# Interface edits in a nanobody against a Clostridium helix-turn-helix protein

The target was a helix-turn-helix protein from Clostridium, possibly a single domain of it.

Target sequence: MLQSQIRKLRMEAGLQPEEAMEKLKISYSFLNKIELGDRRPGRDLIKRMSKVYGCSVDIIYNAIDEGVCQKC

Starting nanobody, numbered sequentially: QVQLVESGGGSVQAGGSLRLSCAASGYTYSIALMAWFRQAPGKGDERVAVINTGIGYTNYADSVKGRFTISQDNAKNTVYLQMNSLKPEDTALYYCASRDSSGRGVGYGNWGQGTQVTVSS

Predicted starting complex, target first:
Amino acid sequence: MLQSQIRKLRMEAGLQPEEAMEKLKISYSFLNKIELGDRRPGRDLIKRMSKVYGCSVDIIYNAIDEGVCQKC
Amino acid sequence: QVQLVESGGGSVQAGGSLRLSCAASGYTYSIALMAWFRQAPGKGDERVAVINTGIGYTNYADSVKGRFTISQDNAKNTVYLQMNSLKPEDTALYYCASRDSSGRGVGYGNWGQGTQVTVSS
């Protein structure tokens, strides 16, 4: 099963998609595309993800670069 | 390296309360997430509570909502789990985990050894 690294970060922070979209100020569709690796968040969204998901921007960048993998 | 040490476990009758502590020690940058997990005999791990220590956001498993409260003491790098209205099904090894703000990847990078909580009828 493929595993989204960004989705894992959201889940580790205890956020449902609906909570995450509201705190990140993005649509559910955009959040889903980011988690599936179909879209890359911009710099400002990455900064918000860092605060909301409780991790450094480097972790967010690395999670985006790793995308969706089966064994990450 | 961050070390997490849990305390406050013990035996209590149903309906009772316990307060668990998770103290972080060693060299750390800034702890961004702290979570409490539990493992009952013959069952998988369950994350019962999580706190984003930066913005104060908390979340709970449905099985403990309204009974358990996670809180923090930033001055001491300590996170607490107040467990009220305890039930026999809350019997488990409780352990904490953390991810600091400079962590290198997805996942909790630090794990404690756990403290046993036993709730008798």

No design described here was made or assayed; all structures and binding effects are predictions.

## R99Q + S101R

R99Q + S101R, both in CDR3, greatly reduced predicted binding. R99 had formed a salt bridge with target E12 and hydrogen-bonded to the backbone of target Y53, while S101 bonded to target S56. The variant could not be placed reliably, perhaps because neutral glutamine cannot replace the charge pair.

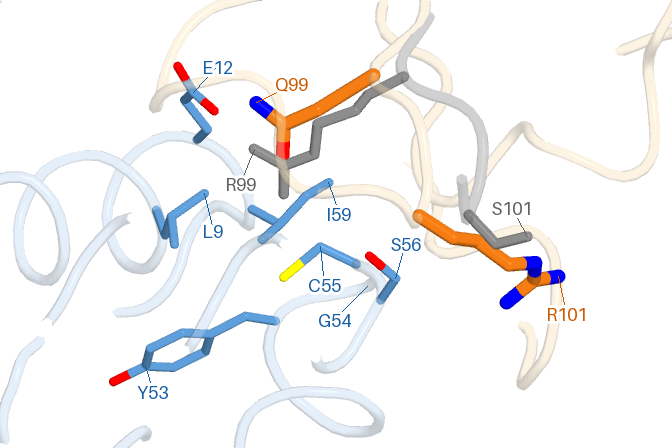
R99Q + S101R overlaid on the baseline pose near target E12, Y53 and S56, with old side chains gray, new ones orange and target residues blue. In every panel, a dashed line is a polar contact in that particular model; only those that persist from model to model count as bonds in the text.

## A32T + I55Y

The calculation strongly disfavored A32T + I55Y. A32 in CDR1 had rested on target G54, and I55 in CDR2 on target K51. No dependable pose emerged, leaving it unclear whether the branched threonine or the bulky tyrosine was responsible.

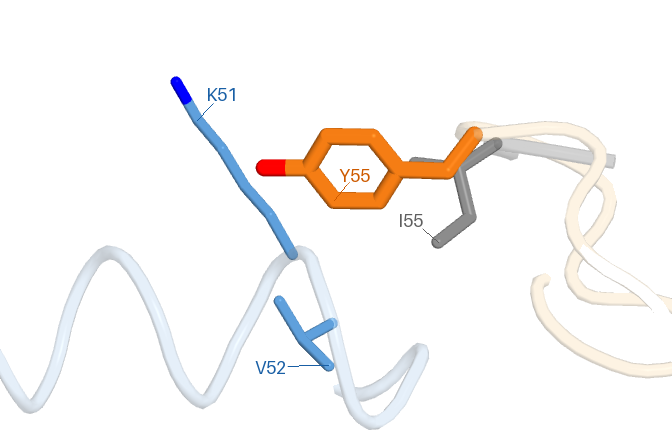
I55Y beside target K51 and V52.

## G103Q + G105L

Predicted affinity increased sharply with G103Q + G105L in CDR3. Both glycines had made little contact. Q103 packed against target I59 and hydrogen-bonded through its backbone to target S56, whereas L105 only grazed target I59. Binder R99 gained a bond to the target G54 backbone, and binder R104 gained a salt bridge with target D58 and a backbone bond to target N62. Replacing flexible glycines may have steadied the loop. This variant became the baseline.

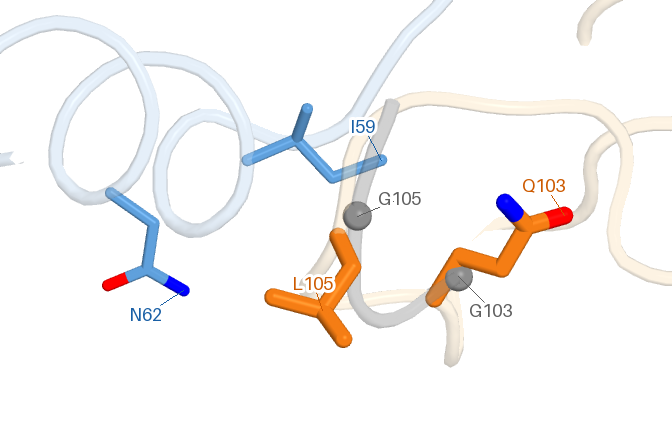
G103Q + G105L near target I59 and N62.

## Y57N + Q103N

Y57N + Q103N had a large negative predicted effect, and the binding geometry was uncertain. Y57 in CDR2 had lain against target L15 and K23 and hydrogen-bonded to target E19 and the G14 backbone. Asparagine is probably too short to span that patch, and it may also have weakened the packing of position 103 on target I59.

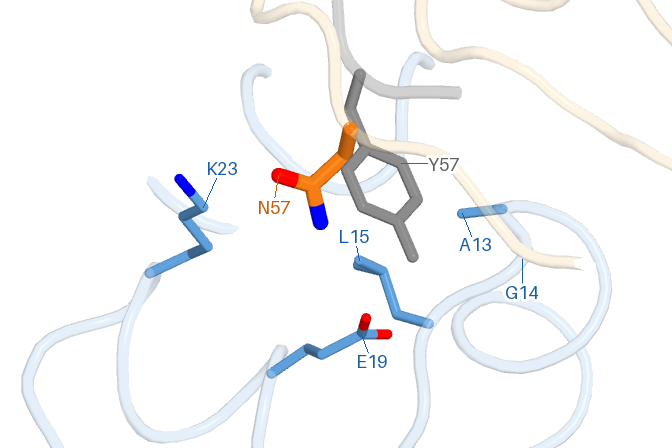
Y57N near target G14, L15, E19 and K23.

## N59L + Y108E

With N59L + Y108E, predicted binding was much reduced. N59 in CDR2 and Y108 in CDR3 had packed on target G14 and E12, respectively, and bonded to their backbones. The model found no convincing arrangement. Leucine lacks a polar side chain, and glutamate might be repelled by target E12.

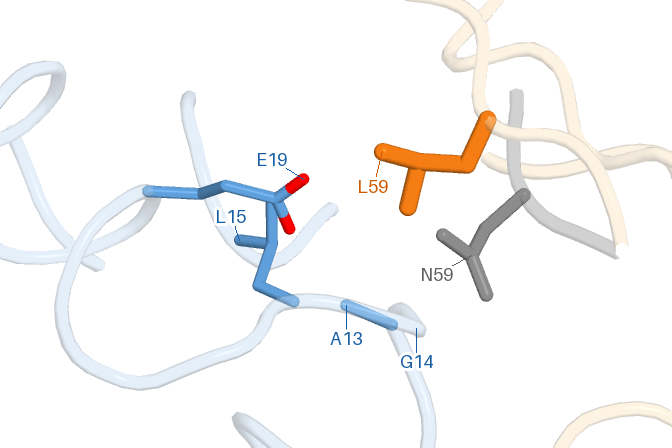
N59L near target G14 and E19.

## I55E + V106L

Predicted affinity decreased with I55E + V106L. E55 packed on target K51, which I55 now only brushed, but formed no salt bridge. L106 in CDR3 kept valine's contacts with target Q5, K8 and L9. Binder Y57, however, traded its bonds to target G14 and E19 for contacts with target V52, and binder Y108 stopped packing on target E12. These indirect losses may have outweighed the gains.

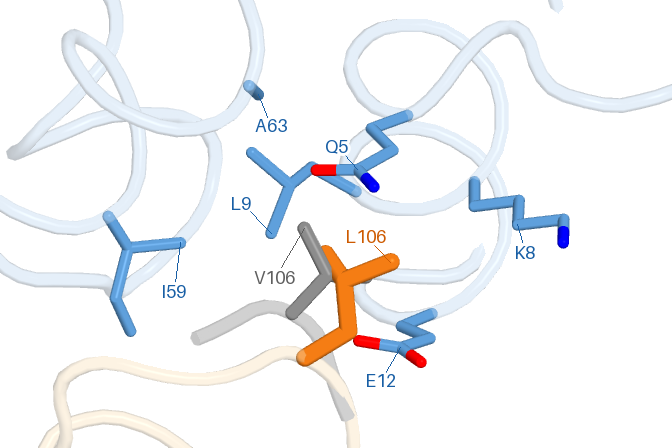
V106L against target Q5, K8 and L9.

## Y57K + R104Y

Y57K + R104Y was heavily disfavored by the calculation and gave no trustworthy pose. It removed both the aromatic ring lying on target L15 and K23 and the CDR3 charge paired with target D58. Lysine could in principle pair with target E19, but would also approach the positive target K23.

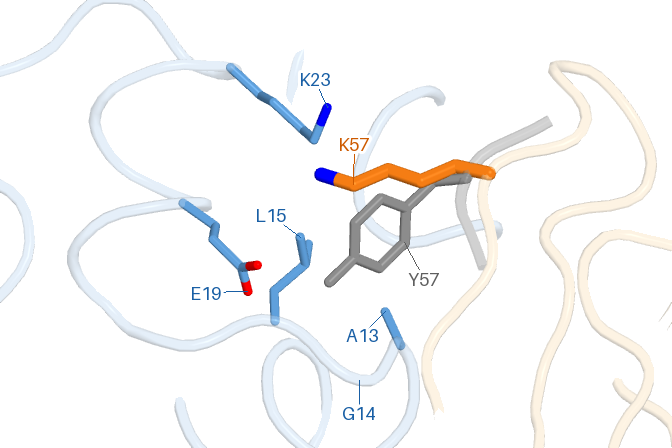
Y57K overlaid on the baseline pose near target L15, E19 and K23.

## V50L + Q103Y

The predicted effect of V50L + Q103Y was strongly negative. L50 in CDR2 packed on target A13, which valine had scarcely reached, but Y103 made no stable target contact. Binder R104 lost its bonds to target D58 and N62, and binder Y57 its bond to target E19. The larger side chains may have unsettled both loops.

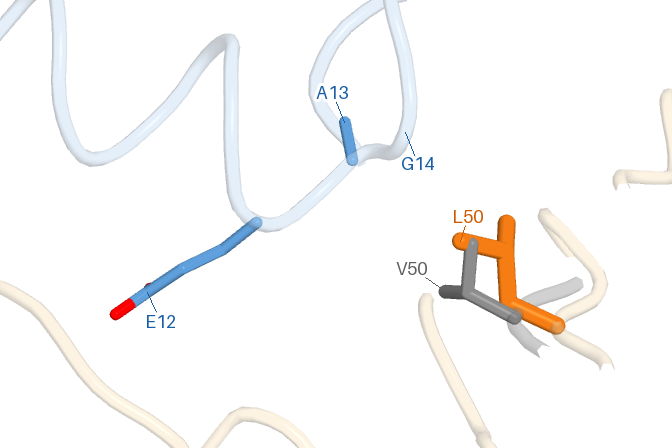
V50L near target E12, A13 and G14.

## N59Y + S101H

N59Y + S101H reduced predicted binding considerably. Y59 still packed on target G14 but lost the hydrogen bond, and H101, like serine in this baseline, made only marginal contact around target S56. Binder Y57 lost its hold on target G14 and L15, and framework R47 its bond to the target E12 backbone. The added ring at 59 may have displaced these neighbors.

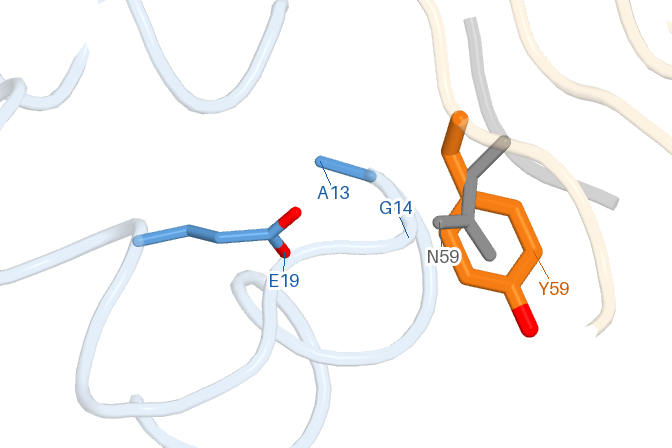
N59Y near target A13, G14 and E19.

## A32M + L105E

Predicted binding was greatly improved by A32M + L105E. Alanine had covered only target G54, whereas the long, flexible M32 extended along target G54, C55 and S56. E105 remained as peripheral to target I59 as leucine had been. The wider packing is a plausible explanation, although neither edit was tried alone. Both were carried into the new baseline.

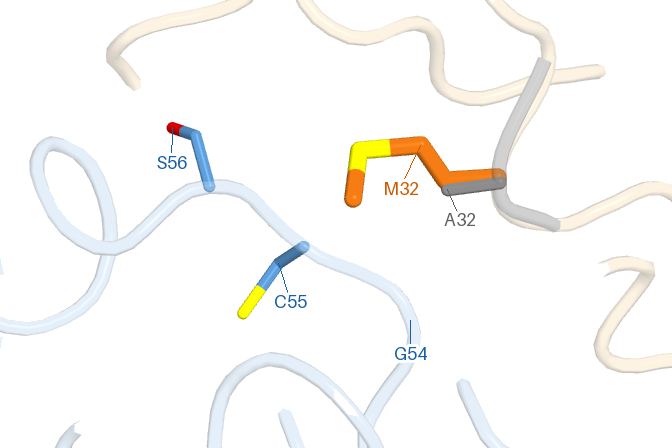
A32M along target G54, C55 and S56.

## R99Y + Y108M

R99Y + Y108M sharply decreased predicted affinity and left the pose unresolved. In this baseline, R99 paired with target E12, bonded to the backbones of target Y53 and G54, and packed on target C55 and I59. Tyrosine lacks arginine's charge, and methionine lacks the ring and hydroxyl that Y108 offered target E12.

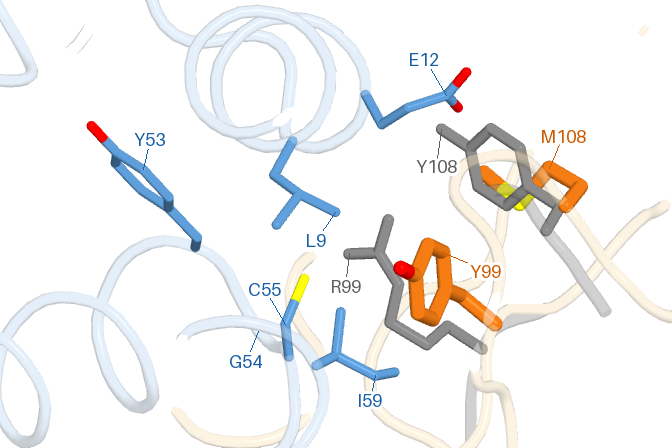
R99Y + Y108M near target E12, Y53, G54 and I59.

## Y57E + V106D

The calculation disfavored Y57E + V106D by a wide margin. E57 formed a salt bridge with target K23 but gave up target G14, L15 and E19. D106 paired with target K8 but left target Q5 and L9 and sat near the like-charged target E12. Binder M32, Q103 and Y108 also lost packing. The new charge pairs apparently could not replace the broader contacts.

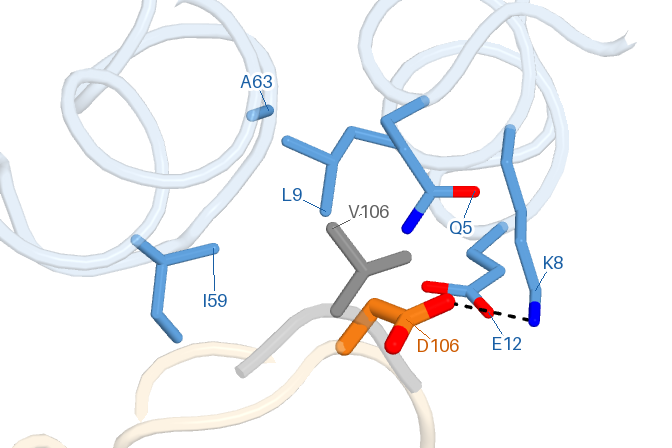
V106D near target Q5, K8, L9 and E12.

## N52F + V106G

For N52F + V106G, the predicted effect was strongly negative, with no well-defined complex. N52 in CDR2 had bonded to the backbones of target K51 and V52, which a phenylalanine side chain cannot do. Glycine removed the side chain that had covered target Q5, K8 and L9. Either loss could have mattered.

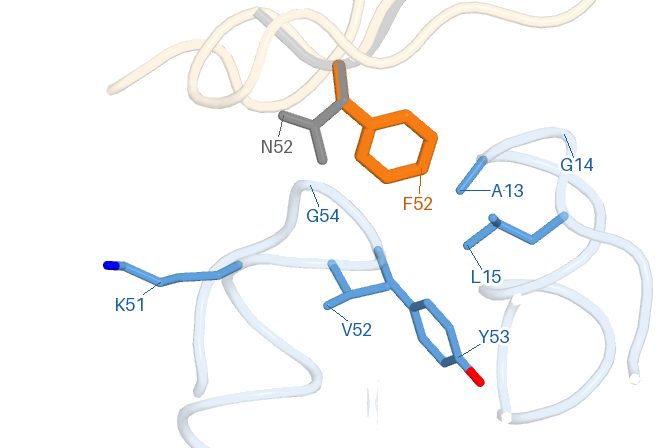
N52F overlaid on the baseline pose near target K51 and V52.

## M32N + S101L

Predicted affinity decreased steeply with M32N + S101L, and the nanobody's placement became uncertain. The shorter, polar asparagine may not reproduce methionine's packing along target G54, C55 and S56. Leucine added bulk where S101 had only skimmed target S56.

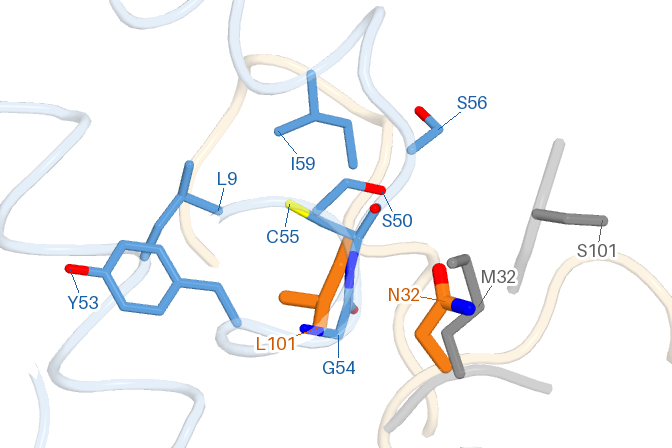
M32N + S101L overlaid on the baseline pose near target G54, C55 and S56.

## Y57K + Y108L

Y57K + Y108L left predicted binding far weaker and produced no credible pose. Both tyrosines had combined packing with hydrogen bonding, Y57 across target G14, L15, E19 and K23, and Y108 at target E12. Neither replacement offers a flat ring with a polar tip.

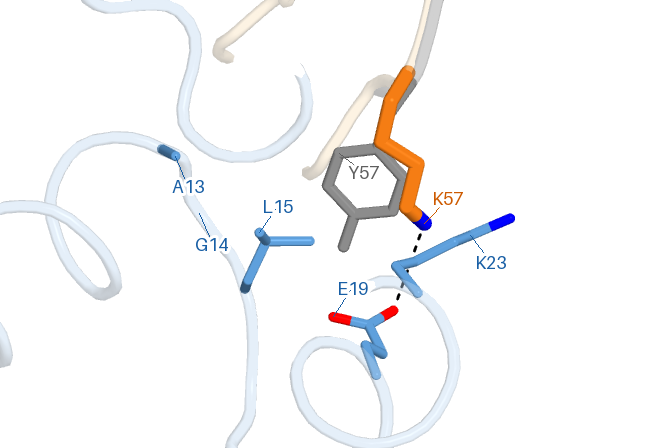
Y57K near target G14, L15, E19 and K23.

## N59F + Q103L

N59F + Q103L was strongly disfavored by the calculation. L103 preserved glutamine's contacts with target S56 and I59, and binder R104 gained packing on target D58. F59 still packed on target G14 but lost the hydrogen bond. That loss echoed N59Y, although the contacts alone do not explain so large an effect.

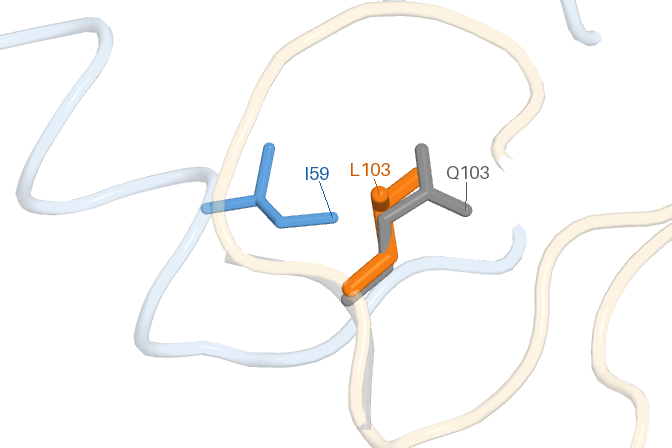
Q103L beside target I59.

## The final design and what the predictions favor

The best design carried A32M + G103Q + G105E. It had a confidently modelled interface and far better predicted binding than the start.

Final sequence: QVQLVESGGGSVQAGGSLRLSCAASGYTYSIMLMAWFRQAPGKGDERVAVINTGIGYTNYADSVKGRFTISQDNAKNTVYLQMNSLKPEDTALYYCASRDSSQREVGYGNWGQGTQVTVSS

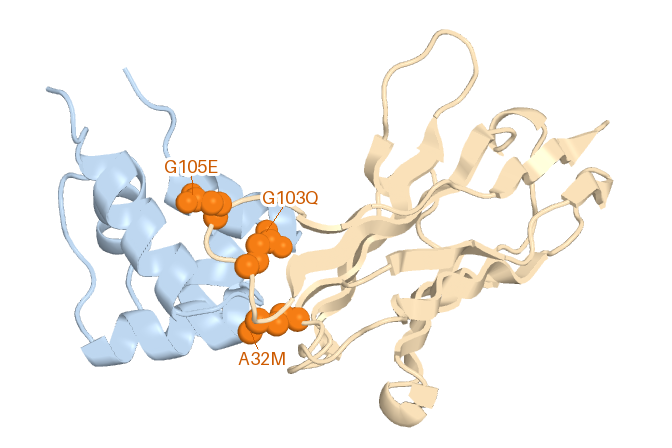
The final complex, with the target pale blue, the binder pale orange and side chains that differ from the start as orange spheres.

Because edits came in pairs, the preferences at single positions are inferences. The predictions favor donors that reach the target's exposed backbone: binder R47 at target M11 and E12, N52 at K51 and V52, and N59 at G14. Around target E12, they favor a positive arginine at binder position 99 and a tyrosine at 108, supported by L33 packing and the G107 backbone.

Elsewhere on the binder, they favor tyrosine at 57 across target G14, L15, E19 and K23, a compact hydrophobic valine at 106 against target Q5, K8 and L9, and a long methionine at 32 along target G54 to S56. Glutamine suited position 103 against target I59, with binder R104 bonding through its backbone to target N62. Position 105 barely contacted the target and accommodated leucine or glutamate.

The predictions argue against removing the charge at binder position 99, placing nonpolar or aromatic residues at 52 or 59, enlarging S101, or trading the packing at 57 and 106 for isolated salt bridges.